A surface built mostly of beta strands poses a mixed chemical problem. Its aromatic and aliphatic side chains offer nonpolar surface to cover, while the polar side chains and backbone groups among them need hydrogen-bond partners wherever water is displaced. The target here, a DUF1918 domain-containing protein from Agromyces, presents such a surface to a nanobody.

Target sequence: MEVIELRQTRELAAGDTLVNVHGRRFEVTKLVRVGRGIRVHYLTPEGDPGFFTAAPDAMSRVAAPIVVGSHAA

Starting nanobody: QVQLQESGGGLVQPGGSLRLSCIASGRTSIINEFGWFRQVPGKERTFVSGILWSTSDTYYVNSVKGRFTISRDRAKNTVYLQMNSLKPEDTAVYYCAASSISDYESYWGQGTQVTVSS

Folding the sequences together gives this model.
């Protein structure tokens, strides 16, 4: 089971799942600092690349799985 | 729904220039960022440049800094990529992309071929 949380962009990590307002899910693949912002790279369910750039403290919608056992953090 | 249409690709010699255009239509009010990606056969699509729609902040992959310039015309919902000092390694299909933070969605054009060859 997953919950939707708001997470600062600087706190995103590869493997996180972004969820849009329509319920589509996107896997974060990396974050790259670009000037005063962070570019977030992600994959669609179809495997296509996507991106956005946001301030480090901007909030993103993240599906956070209930942690059963250890998750790298 | 957002639709993107690229134009301006073609064949050019090393050291030459091309200007790509991308016209957005549909629900363009939801777009927060435009970008250009490129893809070479057998490799993944990679980021080239991006522009935040509201602030005009621009971003580039290191290999194109100083050679490529992204820009916009807000009145026409159009984004440009001025590509100068082109090298054979710039040969790729270039895709215009748009991103909506509210949707966490990316929208893609059909791609336009850029070939840099002597």
């Amino acid at each position: 089971m997953e919950v939707i949380e708001l997470r600062q962009t600087r706190e995103l990590a590869a493997g996180d799942t972004l969820v849009n307002v329509h319920g589509r899910r996107f896997e974060v693949t990396k974050l790259v600092r670009v000037g005063r912002g962070i570019r977030v790279h992600y994959l669609t369910p179809e495997g296509d690349p996507g991106f956005f750039t946001a301030a480090p403290d901007a909030m993103s919608r993240v599906a956070a799985p209930i942690v059963v056992g250890s998750h790298a953090a | 729904q957002v639709q993107l249409q690229e134009s301006g690709g073609g064949l050019v010699q090393p050291g030459g220039s091309l200007r790509l255009s991308c016209i957005a239509s549909g629900r363009t009010s939801i777009i927060n960022e435009f970008g250009w990606f490129r893809q070479v056969p057998g490799k993944e699509r990679t980021f080239v440049s991006g522009i935040l729609w509201s602030t005009s902040d621009t971003y580039y992959v290191n290999s194109v800094k100083g050679r490529f310039t992204i820009s916009r015309d807000r009145a026409k919902n159009t984004v440009y990529l001025q590509m100068n000092s082109l090298k054979p390694e710039d040969t790729a299909v270039y895709y215009c992309a748009a991103s909506s933070i509210s949707d966490y969605e990316s929208y893609w054009g059909q791609g336009t071929q850029v070939t840099v060859s002597s």

Every structure and outcome here is computed, not measured in an assay. Residues are numbered sequentially along each chain, without an antibody numbering scheme. Each trial mutates the nanobody and is compared with the parent sequence, the best design so far.

With tryptophan in place of Tyr59 and aspartate in place of Ser99, is binding tightened or loosened?

Result: Loosened, the prediction says. In the parent sequence, Tyr59 of CDR2 rests against the target's Val34 and Thr53, while Ser99 of CDR3 lies against the target's Phe51 and hydrogen-bonds to its backbone. The variant has no reliable modelled position. Extra bulk at 59 or a charge beside the target's ring could be responsible.

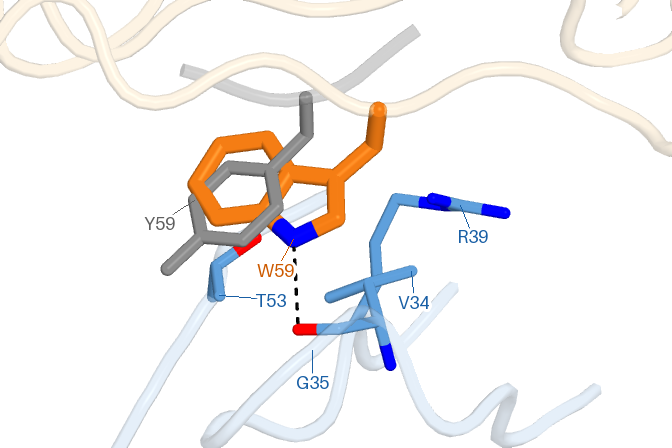
Tryptophan in place of Tyr59 near the target's Val34 and Thr53, with the old side chain gray, the new one orange and target residues blue. Here and below, any dashes link polar atoms that lie close in one sampled model; only those that persist from model to model count as bonds in the text.

Gain, loss or no change from glutamate in place of Asp57 and proline in place of Tyr104?

Result: A predicted loss. Asp57 in CDR2 only grazes the target's Arg36. Tyr104 in CDR3 does much more, contacting the target's Val19, Asn20, Phe26 and Phe52 and hydrogen-bonding to the Arg61 backbone. The variant cannot be placed with confidence. Proline, which removes the aromatic ring and constrains the loop, is the likelier cause, though it is not tested alone.

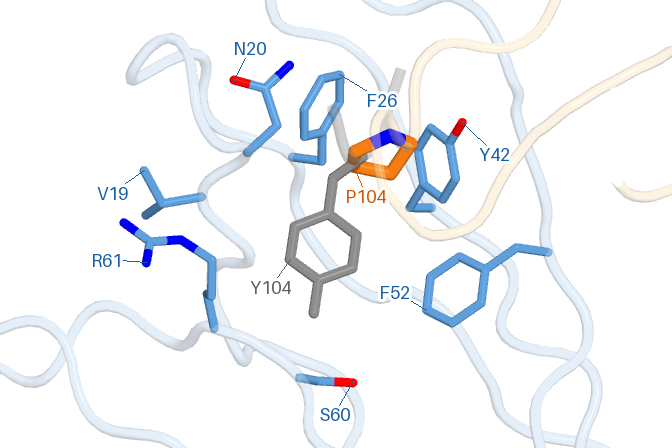
Proline in place of Tyr104, with the target's Val19, Asn20, Phe26 and Phe52.

What is the verdict on valine in place of Tyr104?

Result: About neutral, as modelled. Valine gives up the target's Val19, Phe52 and Arg61, but keeps Asn20 and Phe26, and now meets Tyr42 through both packing and a backbone hydrogen bond. These new contacts may offset the lost ones. The parent sequence keeps its tyrosine.

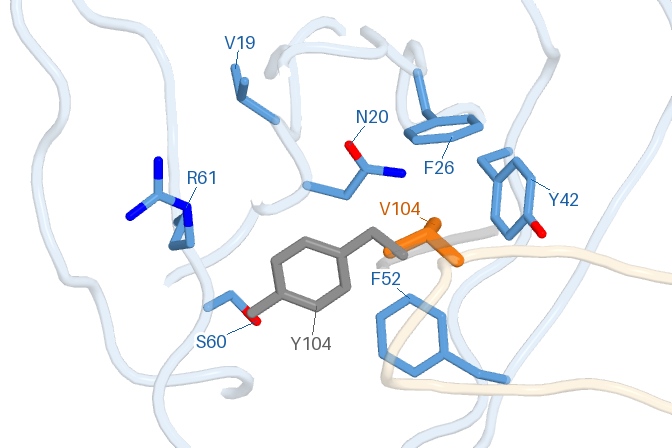
Valine in place of Tyr104, with the target's Asn20, Phe26, Tyr42 and Phe52.

What effect on binding is expected from arginine in place of Asp103 and tyrosine in place of Ser106?

Result: They are expected to diminish it. Both positions lie in CDR3. Asp103 hydrogen-bonds through its backbone to the target's Asn20, and Ser106 bonds to the target's Tyr42 through backbone and side chain. With larger residues at both, no dependable binding geometry emerges, and the trial cannot apportion the blame.

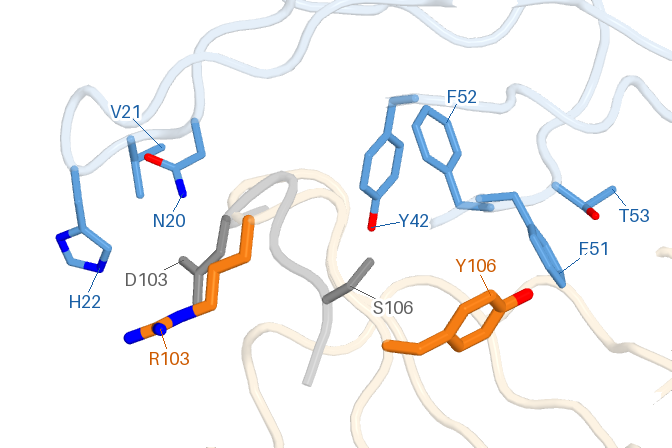
Arginine in place of Asp103 and tyrosine in place of Ser106, with the target's Asn20, His22, Tyr42 and Phe51.

What follows from methionine in place of Leu52 and asparagine in place of Asp103?

Result: Improvement, by prediction. The contacts do not explain it: Met52 in CDR2 only brushes the target's Thr53, against which leucine packs, and Asn103 keeps the same backbone bond to the target's Asn20. Removing a negative charge may help, but neither mutation is isolated. Both enter the parent sequence.

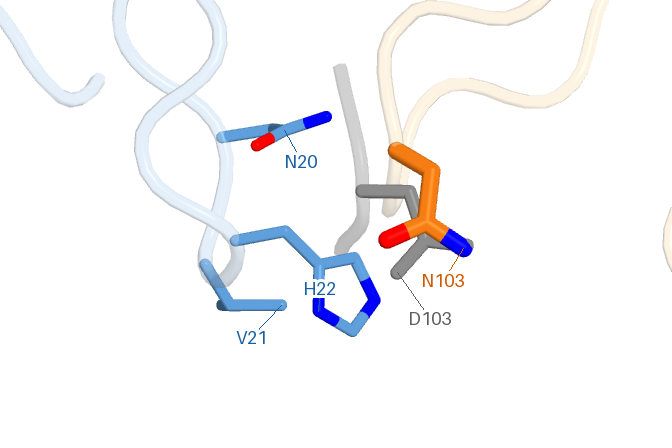
Asparagine in place of Asp103, beside the target's Asn20, Val21 and His22.

Is there any binding benefit from tyrosine in place of Ser106 on its own?

Result: None; it is a large predicted liability. In the current parent sequence, Ser106 hydrogen-bonds to the target's Tyr42 and to the backbone of Phe51. The variant finds no convincing fit. Tyrosine also has a hydroxyl, but carries it beyond a bulky ring, probably too far out to serve the same partners.

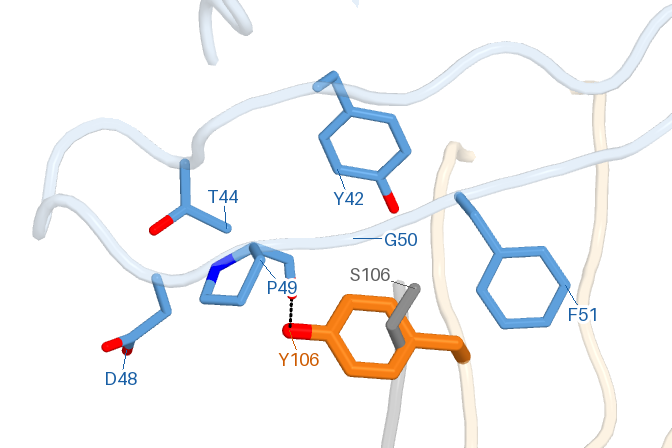
Tyrosine in place of Ser106, with the target's Tyr42, Pro49, Gly50 and Phe51.

Does lysine in place of Tyr104 tighten binding or loosen it?

Result: It loosens it in the prediction. Tyr104 now nestles among the target's Leu18, Val19, Asn20, Phe26, Tyr42 and Phe52, with its backbone bonded to Tyr42. Lysine preserves that bond and much of the packing, but loses Val19 and Asn20. Its carbon chain can imitate part of a ring's surface, while its charge plausibly suits this largely nonpolar patch poorly.

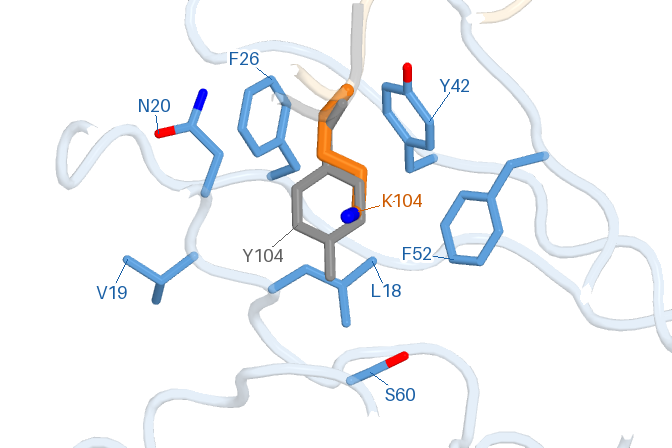
Lysine in place of Tyr104, with the target's Leu18, Phe26, Tyr42 and Phe52.

Is glycine in place of Tyr104 a gain, a loss or no change?

Result: A large computed loss. Glycine has no side chain to cover the target's Leu18, Phe26 and Phe52, and the model cannot settle on a complex. Since valine is tolerated in the starting design, the likely trouble is the complete loss of packing, perhaps with added loop flexibility.

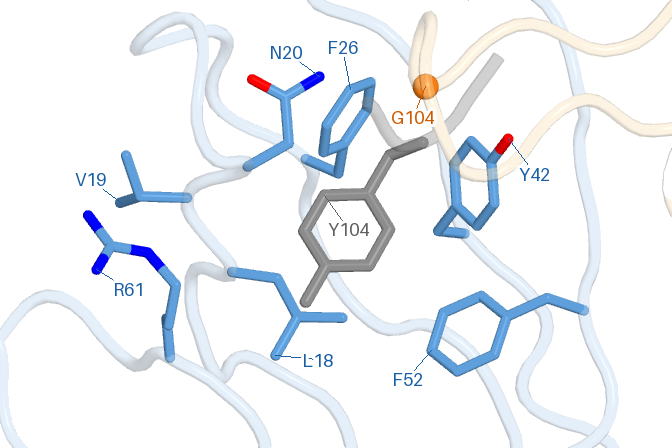
Glycine in place of Tyr104, with the target's Leu18, Phe26, Tyr42 and Phe52.

And the verdict on tryptophan in place of Glu33 with leucine in place of Ser99?

Result: Strongly detrimental, as predicted. Glu33 in CDR1 leans on the target's Phe51 and hydrogen-bonds to both the side chain and backbone of Thr53, while Ser99 bonds to the target's Phe51 backbone. The variant's placement is uncertain. Larger hydrophobic residues might seem suited to a phenylalanine, but here they probably crowd it and sacrifice those bonds.

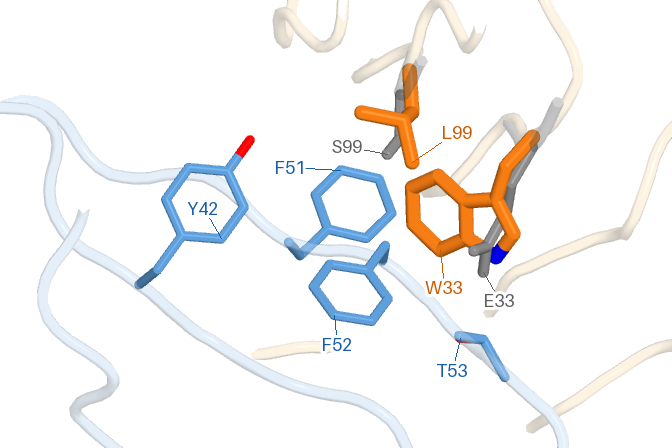
Tryptophan in place of Glu33 and leucine in place of Ser99, laid onto the parent sequence's pose near the target's Phe51 and Thr53.

What should we expect from phenylalanine in place of Tyr104 and glycine in place of Ser106?

Result: Greatly diminished predicted binding. Each mutation removes a hydroxyl. The ring at 104 could in principle still pack, but glycine has no side chain to replace serine's bonds to the target's Tyr42 and Phe51. With no trustworthy structure, the two effects cannot be separated.

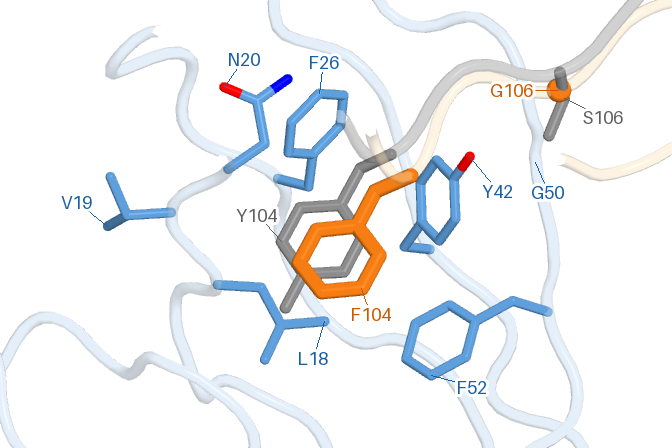
Phenylalanine in place of Tyr104 and glycine in place of Ser106, with the target's Phe26, Tyr42, Gly50 and Phe52.

How would you sum up arginine in place of Ser99 and glycine in place of Ser106?

Result: Decline, and a steep one, in the model. Both serines hydrogen-bond to the backbone of the target's Phe51, and the variant has no well-defined binding mode. One mutation adds bulk and charge while the other strips the side chain away, so either could undo the grip on this strand.

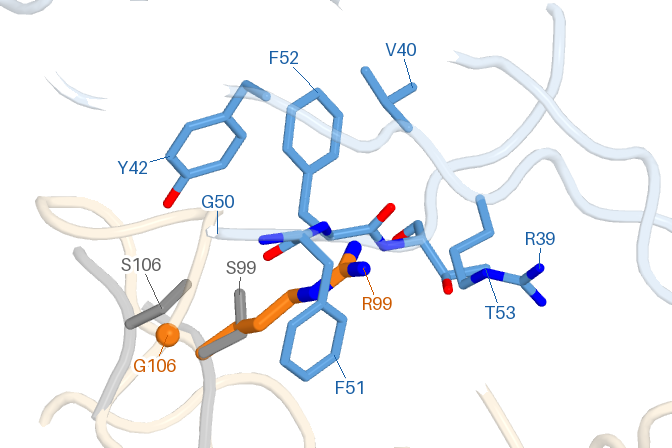
Arginine in place of Ser99 and glycine in place of Ser106, laid onto the parent sequence's pose near the target's Tyr42, Phe51 and Phe52.

Does threonine in place of Ser106 bring any benefit?

Result: Yes, a predicted benefit. Threonine keeps the hydrogen bonds to the target's Tyr42 and the Phe51 backbone, bonds to Tyr42 through its own backbone too, and adds packing against Gly50 and Phe51. Its extra methyl seems to fill space while the hydroxyl stays close to the main chain, a combination neither tyrosine nor glycine offers. Thr106 joins the parent sequence.

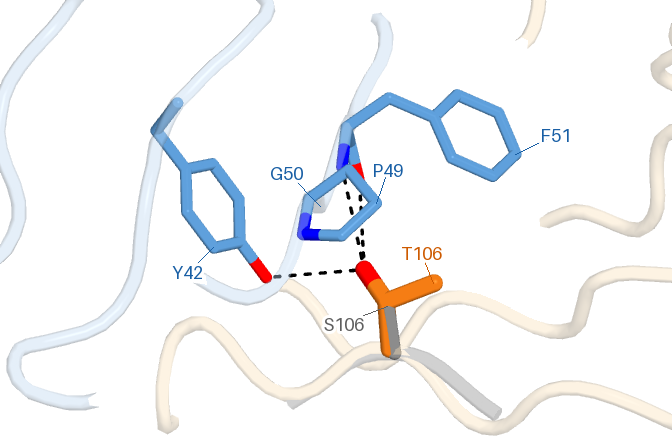
Threonine in place of Ser106, with the target's Tyr42, Gly50 and Phe51.

With threonine in place of Ser99 and methionine in place of Tyr104, is the hold tighter or looser?

Result: Much looser, by prediction. Thr99 reproduces serine's contacts with the target's Phe51. Met104 retains most of tyrosine's packing but loses the target's Val19 and the hydrogen bond to the Arg61 backbone, which this parent sequence makes. These modest differences do not fully explain so large a drop.

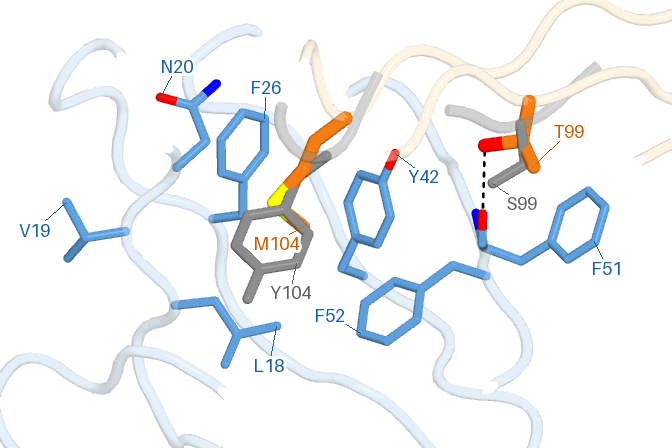
Threonine in place of Ser99 and methionine in place of Tyr104, with the target's Val19, Phe26, Phe51 and Phe52.

Gain, loss or no change from threonine in place of Ser99 and phenylalanine in place of Tyr104?

Result: A large predicted loss. Thr99 again keeps its contacts, and Phe104, like methionine, misses the target's Val19 and Arg61. An aromatic ring therefore does not rescue the pair. Tyrosine's hydroxyl may matter, or the shared Thr99 may carry a cost that its contacts do not reveal.

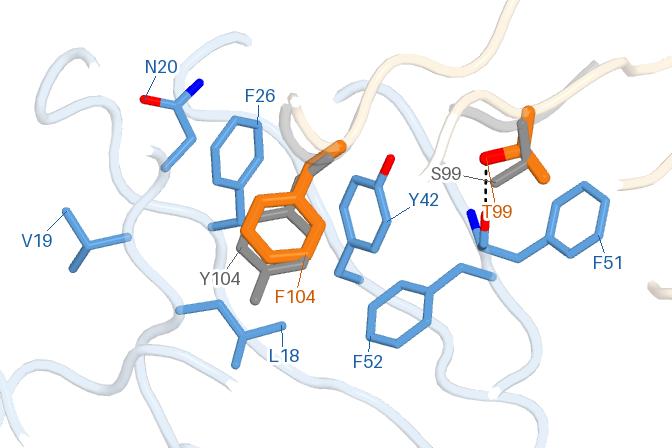
Threonine in place of Ser99 and phenylalanine in place of Tyr104, with the target's Val19, Phe26, Phe51 and Phe52.

What verdict do proline in place of Ile101 and serine in place of Tyr104 receive?

Result: Highly detrimental, as computed. Pro101 in CDR3 touches the target's Phe52, as isoleucine does. Ser104 hydrogen-bonds to the target's Asn20, but its packing shrinks to Phe26 alone. The binder's neighbouring Glu105 trades a backbone bond to the target's Tyr42 for a salt bridge with Arg24. The new polar contacts apparently cannot repay the lost packing, although proline may also disturb the loop.

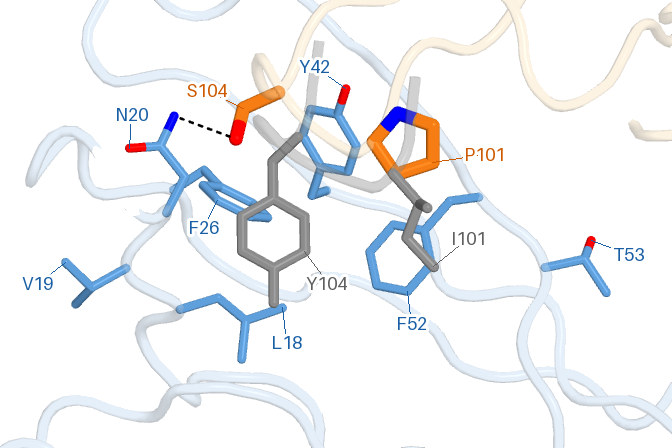
Proline in place of Ile101 and serine in place of Tyr104, with the target's Asn20, Phe26, Tyr42 and Phe52.

What is the expected effect of histidine in place of Tyr59 and alanine in place of Ser102?

Result: They are expected to enhance binding. The smaller His59 stays on the target's Val34 but leaves Thr53, against which the binder's Met52 now packs. Position 102 in CDR3 makes no lasting target contact with either residue. CDR2 may fit better this way, though an effect of alanine on its loop cannot be excluded. Both mutations pass into the parent sequence.

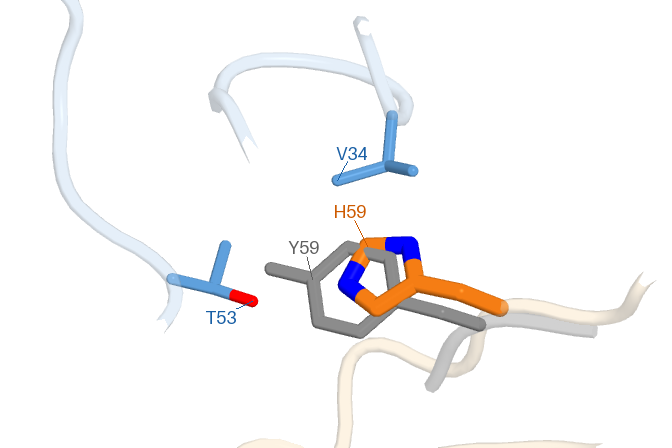
Histidine in place of Tyr59, beside the target's Val34 and Thr53.

What is the consequence of arginine in place of Asn103?

Result: Decline, according to the model. The backbone hydrogen bond to the target's Asn20 fades to a glancing contact, and the binder's Tyr104 stops packing against the target's Tyr42. A long, charged side chain may shift this stretch of loop, which would also fit the earlier paired trial with arginine here. Asn103 stays.

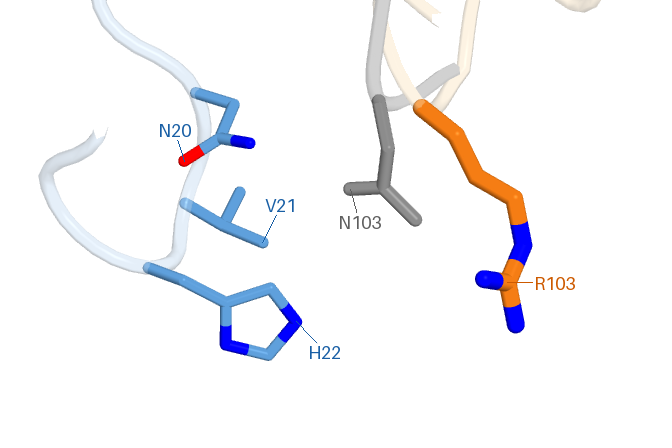
Arginine in place of Asn103, beside the target's Asn20, Val21 and His22.

The best design overall carries Met52, His59, Ala102, Asn103 and Thr106. Its modelled interface is confident, and its predicted binding is far better than that of the starting nanobody.

Final sequence: QVQLQESGGGLVQPGGSLRLSCIASGRTSIINEFGWFRQVPGKERTFVSGIMWSTSDTHYVNSVKGRFTISRDRAKNTVYLQMNSLKPEDTAVYYCAASSIANYETYWGQGTQVTVSS

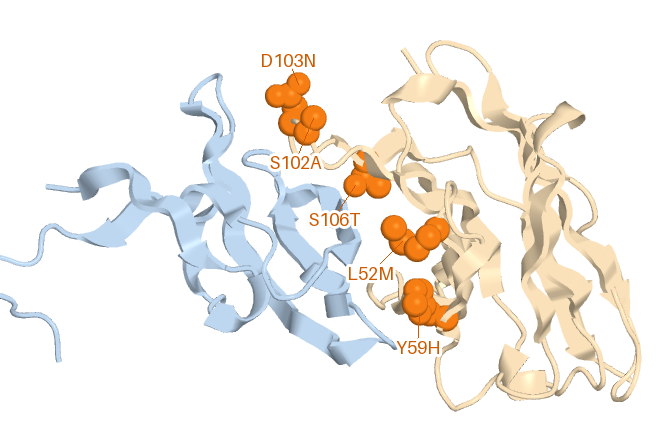
The whole final complex, with the target pale blue, the binder pale orange and the side chains that differ from the start as orange spheres.

The predictions favor a binder that combines hydrogen bonds to the target's strand around Phe51 with cover for the neighbouring nonpolar patch. Binder position 106 does best with threonine, whose compact hydroxyl and methyl serve the target's Tyr42, Gly50 and Phe51. Ser99 and Glu33 bond to the target's Phe51 and Thr53 and look worth keeping, although they are only ever mutated in pairs with other changes. Position 104 favors tyrosine against the target's Leu18, Asn20, Phe26, Tyr42 and Phe52, with valine a roughly equal substitute in the starting design. At 103, asparagine preserves the backbone bond to the target's Asn20.

Around this core, the binder's Phe37, Phe47, Ile101 and Trp108 pack against the target's Phe51, Arg39, Phe52 and Pro49 respectively, while Met52 and His59 cover its Thr53 and Val34. The predictions argue against tyrosine at 106, glycine or lysine at 104, and arginine at 103. Less directly, the paired trials warn against bulk or charge at 99 and against losing the hydroxyl at 106.